Student: The target is a helix-turn-helix domain-containing protein from Streptomycetaceae: MSRAQLTGLAAPKHRKLATAQELADYCGVPLATVYQWSHRGGGPRMIKVGRHLRARWEDIERWLDEQAIDAA

The starting antibody Fv, with its heavy (HC) and light (LC) chains each numbered sequentially, is: VH: EVQLVQSGAEVKKPGESLKISCKGSGYNFRVDLIGWVRQMPGKGLEWMGIIIPRKDETRYSPSFQGQVTISADKSITTAYLQWSSLKASDTAMYYCARINPFIGSGAFDLWGQGTLVTVSS VL: DIVMTQTPLSSPVTLGQPASISCRSSQSLLYKKGKNVLSWLQQRPGQPPRLLIYEASNRFSGVPDRFSGSGAGTDFTLKISRVEAEDVGVYYCMQGKELPKTFGGGTKVEIK

Structure prediction before any mutation:
Amino acid sequence: MSRAQLTGLAAPKHRKLATAQELADYCGVPLATVYQWSHRGGGPRMIKVGRHLRARWEDIERWLDEQAIDAA
Amino acid sequence: EVQLVQSGAEVKKPGESLKISCKGSGYNFRVDLIGWVRQMPGKGLEWMGIIIPRKDETRYSPSFQGQVTISADKSITTAYLQWSSLKASDTAMYYCARINPFIGSGAFDLWGQGTLVTVSS
Amino acid sequence: DIVMTQTPLSSPVTLGQPASISCRSSQSLLYKKGKNVLSWLQQRPGQPPRLLIYEASNRFSGVPDRFSGSGAGTDFTLKISRVEAEDVGVYYCMQGKELPKTFGGGTKVEIK
Repeated sequence: MSRAQLTGLAAPKHRKLATAQELADYCGVPLATVYQWSHRGGGPRMIKVGRHLRARWEDIERWLDEQAIDAA
Repeated sequence: EVQLVQSGAEVKKPGESLKISCKGSGYNFRVDLIGWVRQMPGKGLEWMGIIIPRKDETRYSPSFQGQVTISADKSITTAYLQWSSLKASDTAMYYCARINPFIGSGAFDLWGQGTLVTVSS
Repeated sequence: DIVMTQTPLSSPVTLGQPASISCRSSQSLLYKKGKNVLSWLQQRPGQPPRLLIYEASNRFSGVPDRFSGSGAGTDFTLKISRVEAEDVGVYYCMQGKELPKTFGGGTKVEIK
């Protein structure tokens, strides 16, 4: 078993993160809106990995449930 | 292109049932809410109720509670408004409209073309 | 229920002149984050309504800048700076703060 195979098997967590573009597409908003959420708040919980903005899919889903109920 | 397309006009008699539809295309059904609005001939707008498709939850105006059923089928991105027994006073234009949670609370930013329902003996 | 009172009922306006429409709510529409949950809709003859203004003062995408909204709390105003022929129709305010959502009675704008 190669080190890459063991690392792949041991690190499924990286498959659970959305990029800023994936978040924007999923919510149906411009990418600029996702960056505004990062700067000013009002979006799902987000994580910076280096200079890159990421969000866990489970946090995105929980936040979307909250937005839908609040907009009702 | 994002739009809401409603089923065609209906001519019915009192006592008949009816189910009209509102299909979203290019539409983000994951987060958006669908409301139904009545407009009686020559009159203003009346909010009938709203469905939250992602939660499968419906809220009715007290004036329409028990009078209509609002539902949705997420698999085909369609919301419905239905009557079990129509009355002549149900004659009106019926609109579906979307609430986009990201445009602040409660604003209807997209409207269907309307479904005219005529109920006469 | 939050009652929305809209005046005037009818607003005949000369082309190119301003129009002003008032909306008063029976309760404050101030909600989370200092936002007033008040929108303005336009319904042209024979057409469905369309959104003009949300959160009292934010112009919706594609709406001409001659439309502006103002106000807070219980008193709100929609202004059309220079009325054009395409602006003929009925204008509604709507509160989205509480269920049931409620509309003003409408203001008919027409060219005299």

Tutor: All structures and binding effects here are computed predictions that only experiments could confirm.

Student: Suppose HC Arg54Ser is present. Is the antibody predicted to become a poorer binder?

Tutor: Yes, a poorer one. HC Arg54, in CDR-H2, forms salt bridges with target Glu61 and Asp65, hydrogen-bonds to the Glu61 backbone, and lies against Leu64, Asp65 and Ala68. The serine design cannot be placed reliably, but losing both charge and reach is a likely cause. The start remains the incumbent, the best design so far.

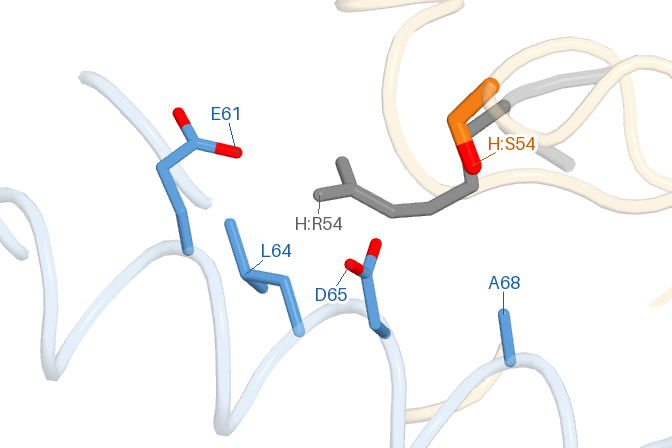
HC Arg54Ser near target Glu61, Leu64, Asp65 and Ala68, with the old side chain gray, the new one orange and target residues blue. In every panel, a dashed line is a polar contact in that particular model; a bond that most other predictions lack is treated as absent in the text.

Student: Briefly: HC Arg54Tyr + HC Gly106Ser and predicted binding?

Tutor: The pair impairs it, so the incumbent stays. Tyrosine keeps no stable hold on the target. In CDR-H3, HC Ser106 hydrogen-bonds to the backbone of target Ala71, which glycine only grazes. The pose shifts, with HC Arg30 taking up salt bridges to target Glu61 and Asp65, and HC Ile52 meeting Ala68. These gains apparently cannot replace HC Arg54, though the edits are not separated.

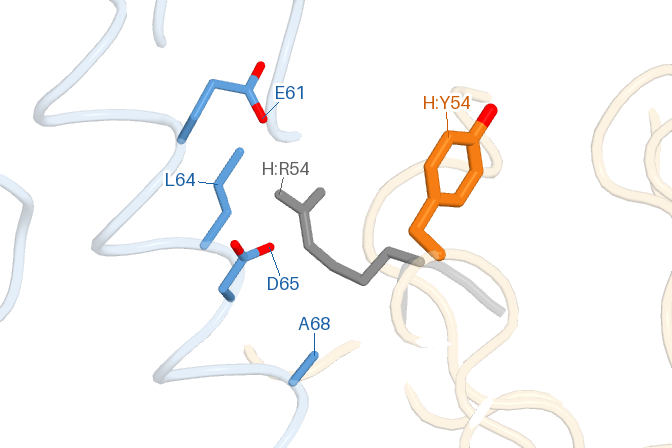
HC Arg54Tyr beside target Glu61, Leu64, Asp65 and Ala68.

Student: Does HC Arg30Val + HC Phe102Tyr give the target a stronger predicted partner than the incumbent?

Tutor: No, a weaker one, and neither edit is kept. In CDR-H1, HC Arg30 rests on target Tyr26 and hydrogen-bonds to its backbone, while valine finds no lasting contact. In CDR-H3, HC Phe102 sits among target Cys27, Val29, Trp37 and Trp63, and tyrosine trades Val29 for Leu64 and Gln67. Its hydroxyl may suit this nonpolar patch poorly, but either edit could be responsible.

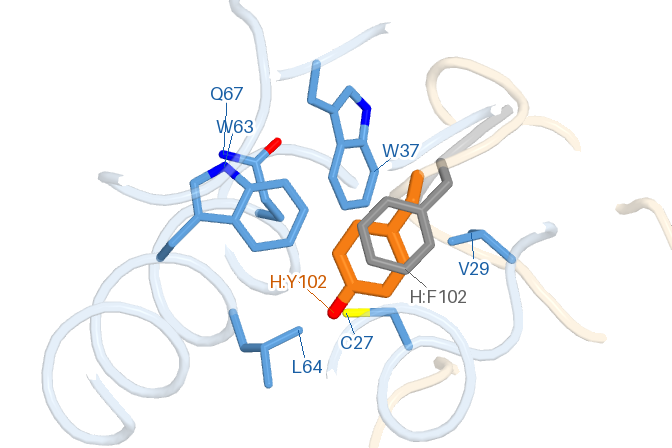
HC Phe102Tyr among target Cys27, Val29, Trp37, Trp63, Leu64 and Gln67, with the old binder overlaid on the new pose.

Student: So if I introduce HC Lys55Leu, does predicted binding go down?

Tutor: No, it goes up, and this design becomes the incumbent. The CDR-H2 position gives up a salt bridge with target Asp65, but leucine still packs against that residue and also reaches Ile69. Covering this nonpolar part of the helix seems worth more than the charge pair.

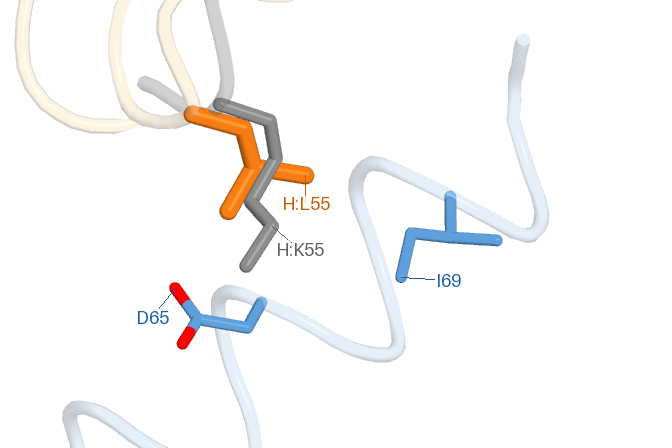
HC Lys55Leu with target Asp65 and Ile69.

Student: Suppose HC Ile99Val + HC Pro101Ile is added. Do we expect a poorer binder?

Tutor: No, a better one, so both CDR-H3 edits join the incumbent. HC residue 99 only brushes target Ala71 either way. HC Ile101 keeps proline's contact with Ala71 but not with Gln67. HC Arg30 also lets go of target Tyr26, and HC Asn28 loses a hydrogen bond to the Cys27 backbone. The contacts do not explain the gain, and neither edit can be credited alone.

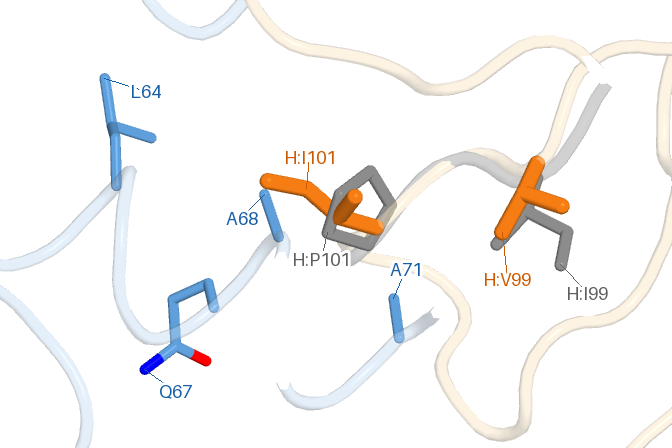
HC Ile99Val + HC Pro101Ile near target Leu64, Gln67, Ala68 and Ala71.

Student: Briefly: LC Tyr31Arg and computed binding?

Tutor: No real effect, so tyrosine stays. In CDR-L1, LC Tyr31 hydrogen-bonds to target Asp70. Arginine forms a salt bridge with Asp70 and bonds to its backbone, but LC Lys32 loses its own bridge there. One charge pair may simply replace another.

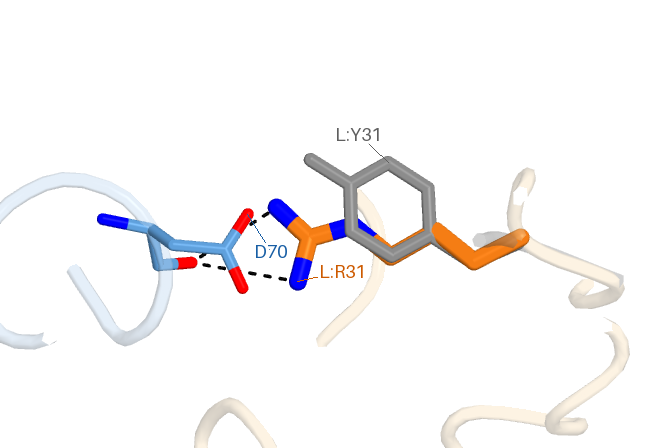
LC Tyr31Arg at target Asp70, with the old binder overlaid on the new pose.

Student: Is HC Leu33Trp expected to give the target a stronger partner than the incumbent?

Tutor: No, a far weaker one, and it is dropped. HC Leu33, in CDR-H1, fits against target Ala68, Ala71 and Ala72. Such small side chains allow a close approach, probably leaving too little room for tryptophan. That is an inference, since this design has no trustworthy pose.

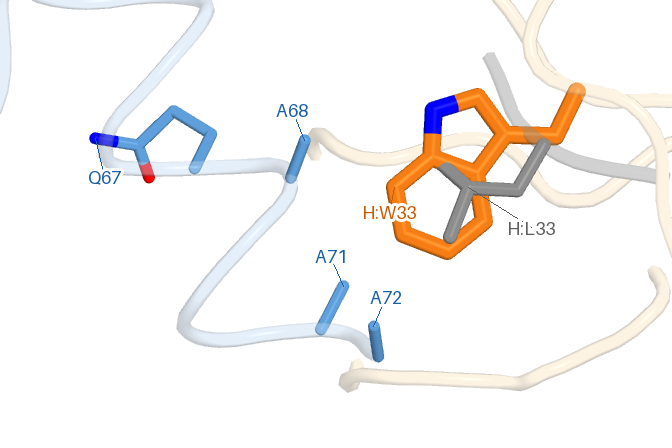
HC Leu33Trp beside target Gln67, Ala68, Ala71 and Ala72.

Student: So if I introduce HC Ala107Ser, does modelled binding go down?

Tutor: No, it holds steady, and the incumbent is unchanged. Neither side chain at this CDR-H3 position consistently touches the target, so the added hydroxyl seems to have nothing to engage.

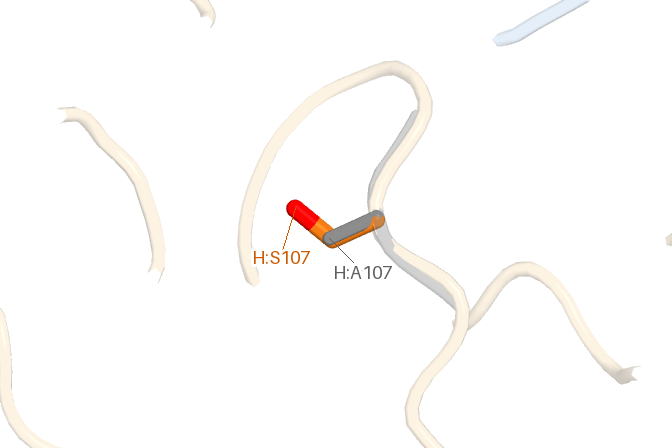
HC Ala107Ser, with the old binder overlaid on the new pose and no target residue near enough to draw.

Student: Suppose HC Asn28Asp is present. Is the prediction a poorer binder?

Tutor: Yes, a poorer one, so asparagine stays. In the incumbent, this CDR-H1 residue hydrogen-bonds to the backbone of target Tyr26. Aspartate pairs with target Arg3 instead, while HC Ile50 gains packing on Ala72 and LC Tyr31 on Asp70. Asparagine's side chain can donate a hydrogen bond and charged aspartate's cannot, so the lost backbone link may outweigh those gains.

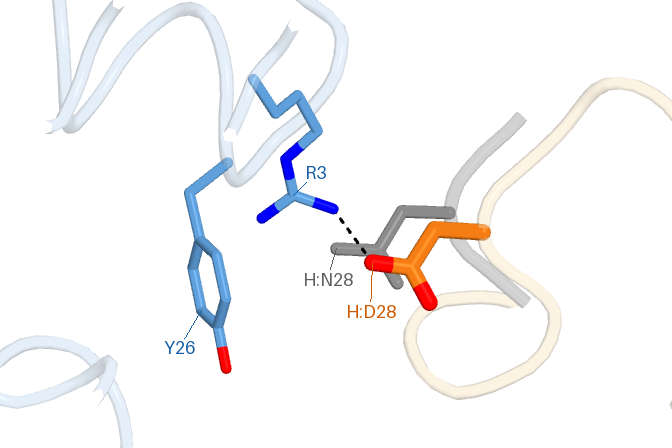
HC Asn28Asp with target Arg3 and Tyr26.

Student: Briefly: LC Tyr31Leu and predicted binding?

Tutor: Essentially no effect, and the incumbent stands. Leucine makes no persistent contact, and target Asp70 loses both the tyrosine hydrogen bond and the salt bridge from LC Lys32. This suggests that those contacts add little, perhaps because water serves Asp70 nearly as well.

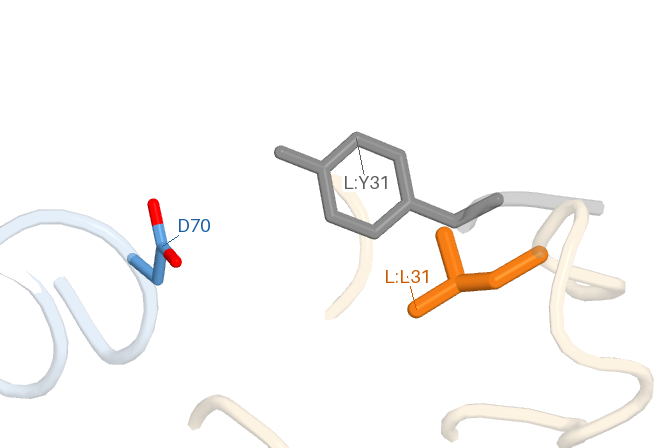
LC Tyr31Leu near target Asp70.

Student: Does HC Phe102Met + LC Tyr31Ile give the target a stronger partner in the predictions?

Tutor: No, an equivalent one, so neither is carried forward. Methionine, like phenylalanine, touches target Cys27, Val29, Trp37 and Trp63, and HC Ile101 picks up Gln67. The Asp70 contacts from LC residues 31 and 32 disappear again. A long, flexible, nonpolar side chain seems able to stand in for the ring, at least in this pairing.

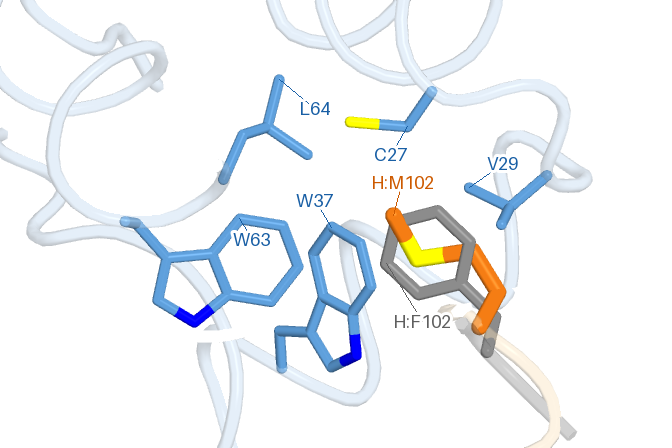
HC Phe102Met among target Cys27, Val29, Trp37, Trp63 and Leu64.

Student: So if I introduce HC Arg54Phe, does computed binding go down?

Tutor: Yes, it drops sharply, and arginine stays. Phenylalanine does not settle on the target, giving up the salt bridges to Glu61 and Asp65, the backbone bond, and the packing on Leu64 and Ala68. HC Arg30 engages target Glu61 and Tyr26 without rescuing the design. Together with serine and tyrosine, this suggests that the acidic patch needs a long, positive side chain at HC position 54.

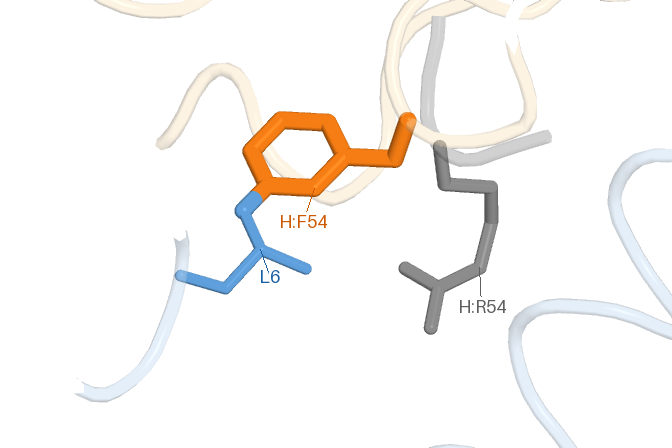
HC Arg54Phe with target Leu6, the old binder overlaid on the new pose.

Student: Suppose HC Asp32Tyr is present. Is a poorer binder expected?

Tutor: No, a better one, which becomes the incumbent. The CDR-H1 aspartate has no regular partner on the target, whereas tyrosine hydrogen-bonds to the Cys27 backbone. HC Ile50 also gains contact with target Ala72, and HC Ile101 with Gln67. The longer reach plausibly helps, as might removing a negative charge.

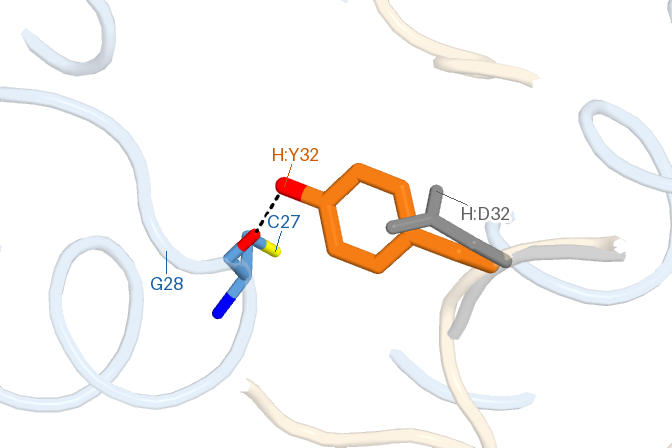
HC Asp32Tyr beside target Cys27 and Gly28.

Student: Briefly: HC Phe102Leu and modelled binding?

Tutor: It impairs it, so phenylalanine stays. The ring now contacts target Cys27, Val29, Trp37, Trp63 and Leu64, while leucine keeps only Cys27 and Trp63. Elsewhere, HC Ile101 gains target Ala68 and LC Tyr31 loses its bond to Asp70. Being nonpolar appears insufficient, as leucine probably lacks the reach of phenylalanine or methionine.

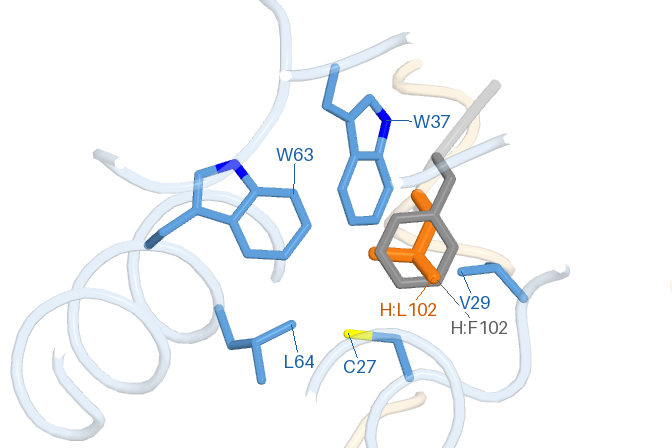
HC Phe102Leu among target Cys27, Val29, Trp37, Trp63 and Leu64.

Student: Is LC Leu99Lys predicted to give the target a stronger partner than the incumbent?

Tutor: No, an equivalent one, and it is not adopted. Both side chains at this CDR-L3 position merely skim target Ala72, which may be why the added charge matters so little.

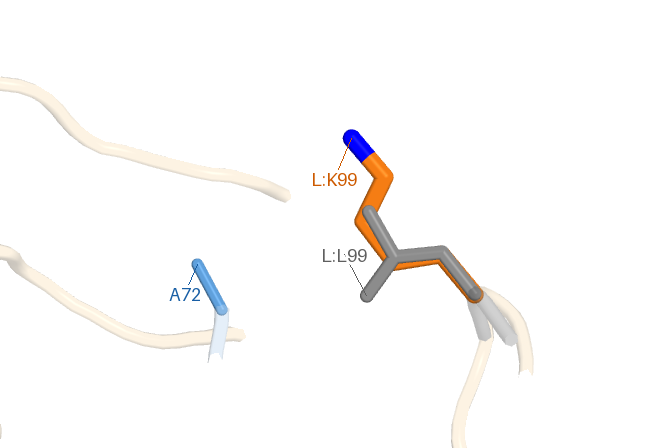
LC Leu99Lys near target Ala72.

Student: So if I introduce HC Val31Tyr + LC Tyr31Lys, does predicted binding go down?

Tutor: Yes, it drops steeply, and the incumbent holds. HC Val31, in CDR-H1, nestles against target Tyr26 and Leu64. Tyrosine leaves Leu64, packs on Tyr26 and Cys27, and bonds to the Tyr26 backbone, while HC Asn28 and HC Tyr32 lose their bonds to that stretch. LC Lys31 takes over the salt bridge to target Asp70 from LC Lys32. Since other edits at LC position 31 appear tolerated, crowding in CDR-H1 is the likelier cause, though neither edit is tested alone.

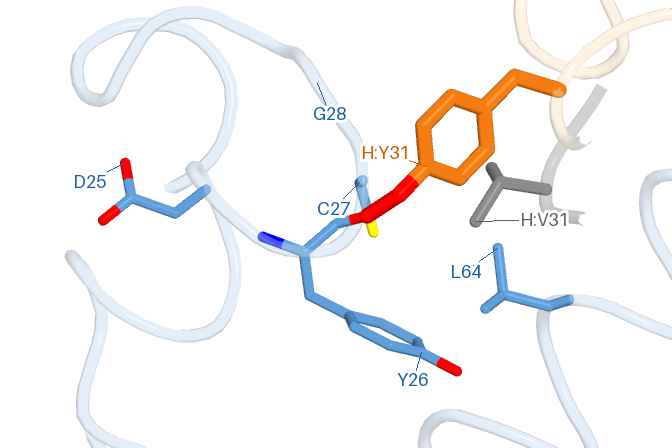
HC Val31Tyr with target Asp25, Tyr26, Cys27, Gly28 and Leu64.

Student: Which design is best overall?

Tutor: The one carrying HC Asp32Tyr + HC Lys55Leu + HC Ile99Val + HC Pro101Ile. It is predicted to bind far better than the start, with a confidently modelled interface. Its sequence is: VH: EVQLVQSGAEVKKPGESLKISCKGSGYNFRVYLIGWVRQMPGKGLEWMGIIIPRLDETRYSPSFQGQVTISADKSITTAYLQWSSLKASDTAMYYCARVNIFIGSGAFDLWGQGTLVTVSS VL: DIVMTQTPLSSPVTLGQPASISCRSSQSLLYKKGKNVLSWLQQRPGQPPRLLIYEASNRFSGVPDRFSGSGAGTDFTLKISRVEAEDVGVYYCMQGKELPKTFGGGTKVEIK

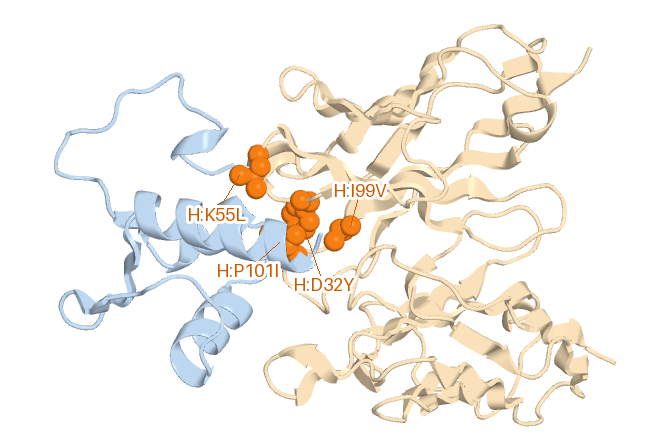
The whole final complex, with the target pale blue, the binder pale orange and side chains that differ from the start as orange spheres.

Student: What does this target want from a binder?

Tutor: The predictions favor an interface carried mainly by the heavy chain. They favor arginine at HC 54 for target Glu61 and Asp65, and a far-reaching nonpolar side chain at HC 102, phenylalanine or perhaps methionine, for Cys27, Val29, Trp37 and Trp63. Leucine suits HC 33, against the target's alanines, and HC 55, beside Ile69. HC Asn28 and HC Tyr32 supply hydrogen bonds to the target backbone at Tyr26 and Cys27, and HC Val99 and HC Ile101 are favored as a pair. LC 31, LC 99 and HC 107 appear tolerant of the edits tried.

The predictions argue against replacing HC Arg54 with a small or aromatic residue, against leucine at HC 102 and aspartate at HC 28, and against bulky rings at HC 33 and probably HC 31. A new salt bridge is not enough to improve predicted binding here, so check which existing contacts it displaces.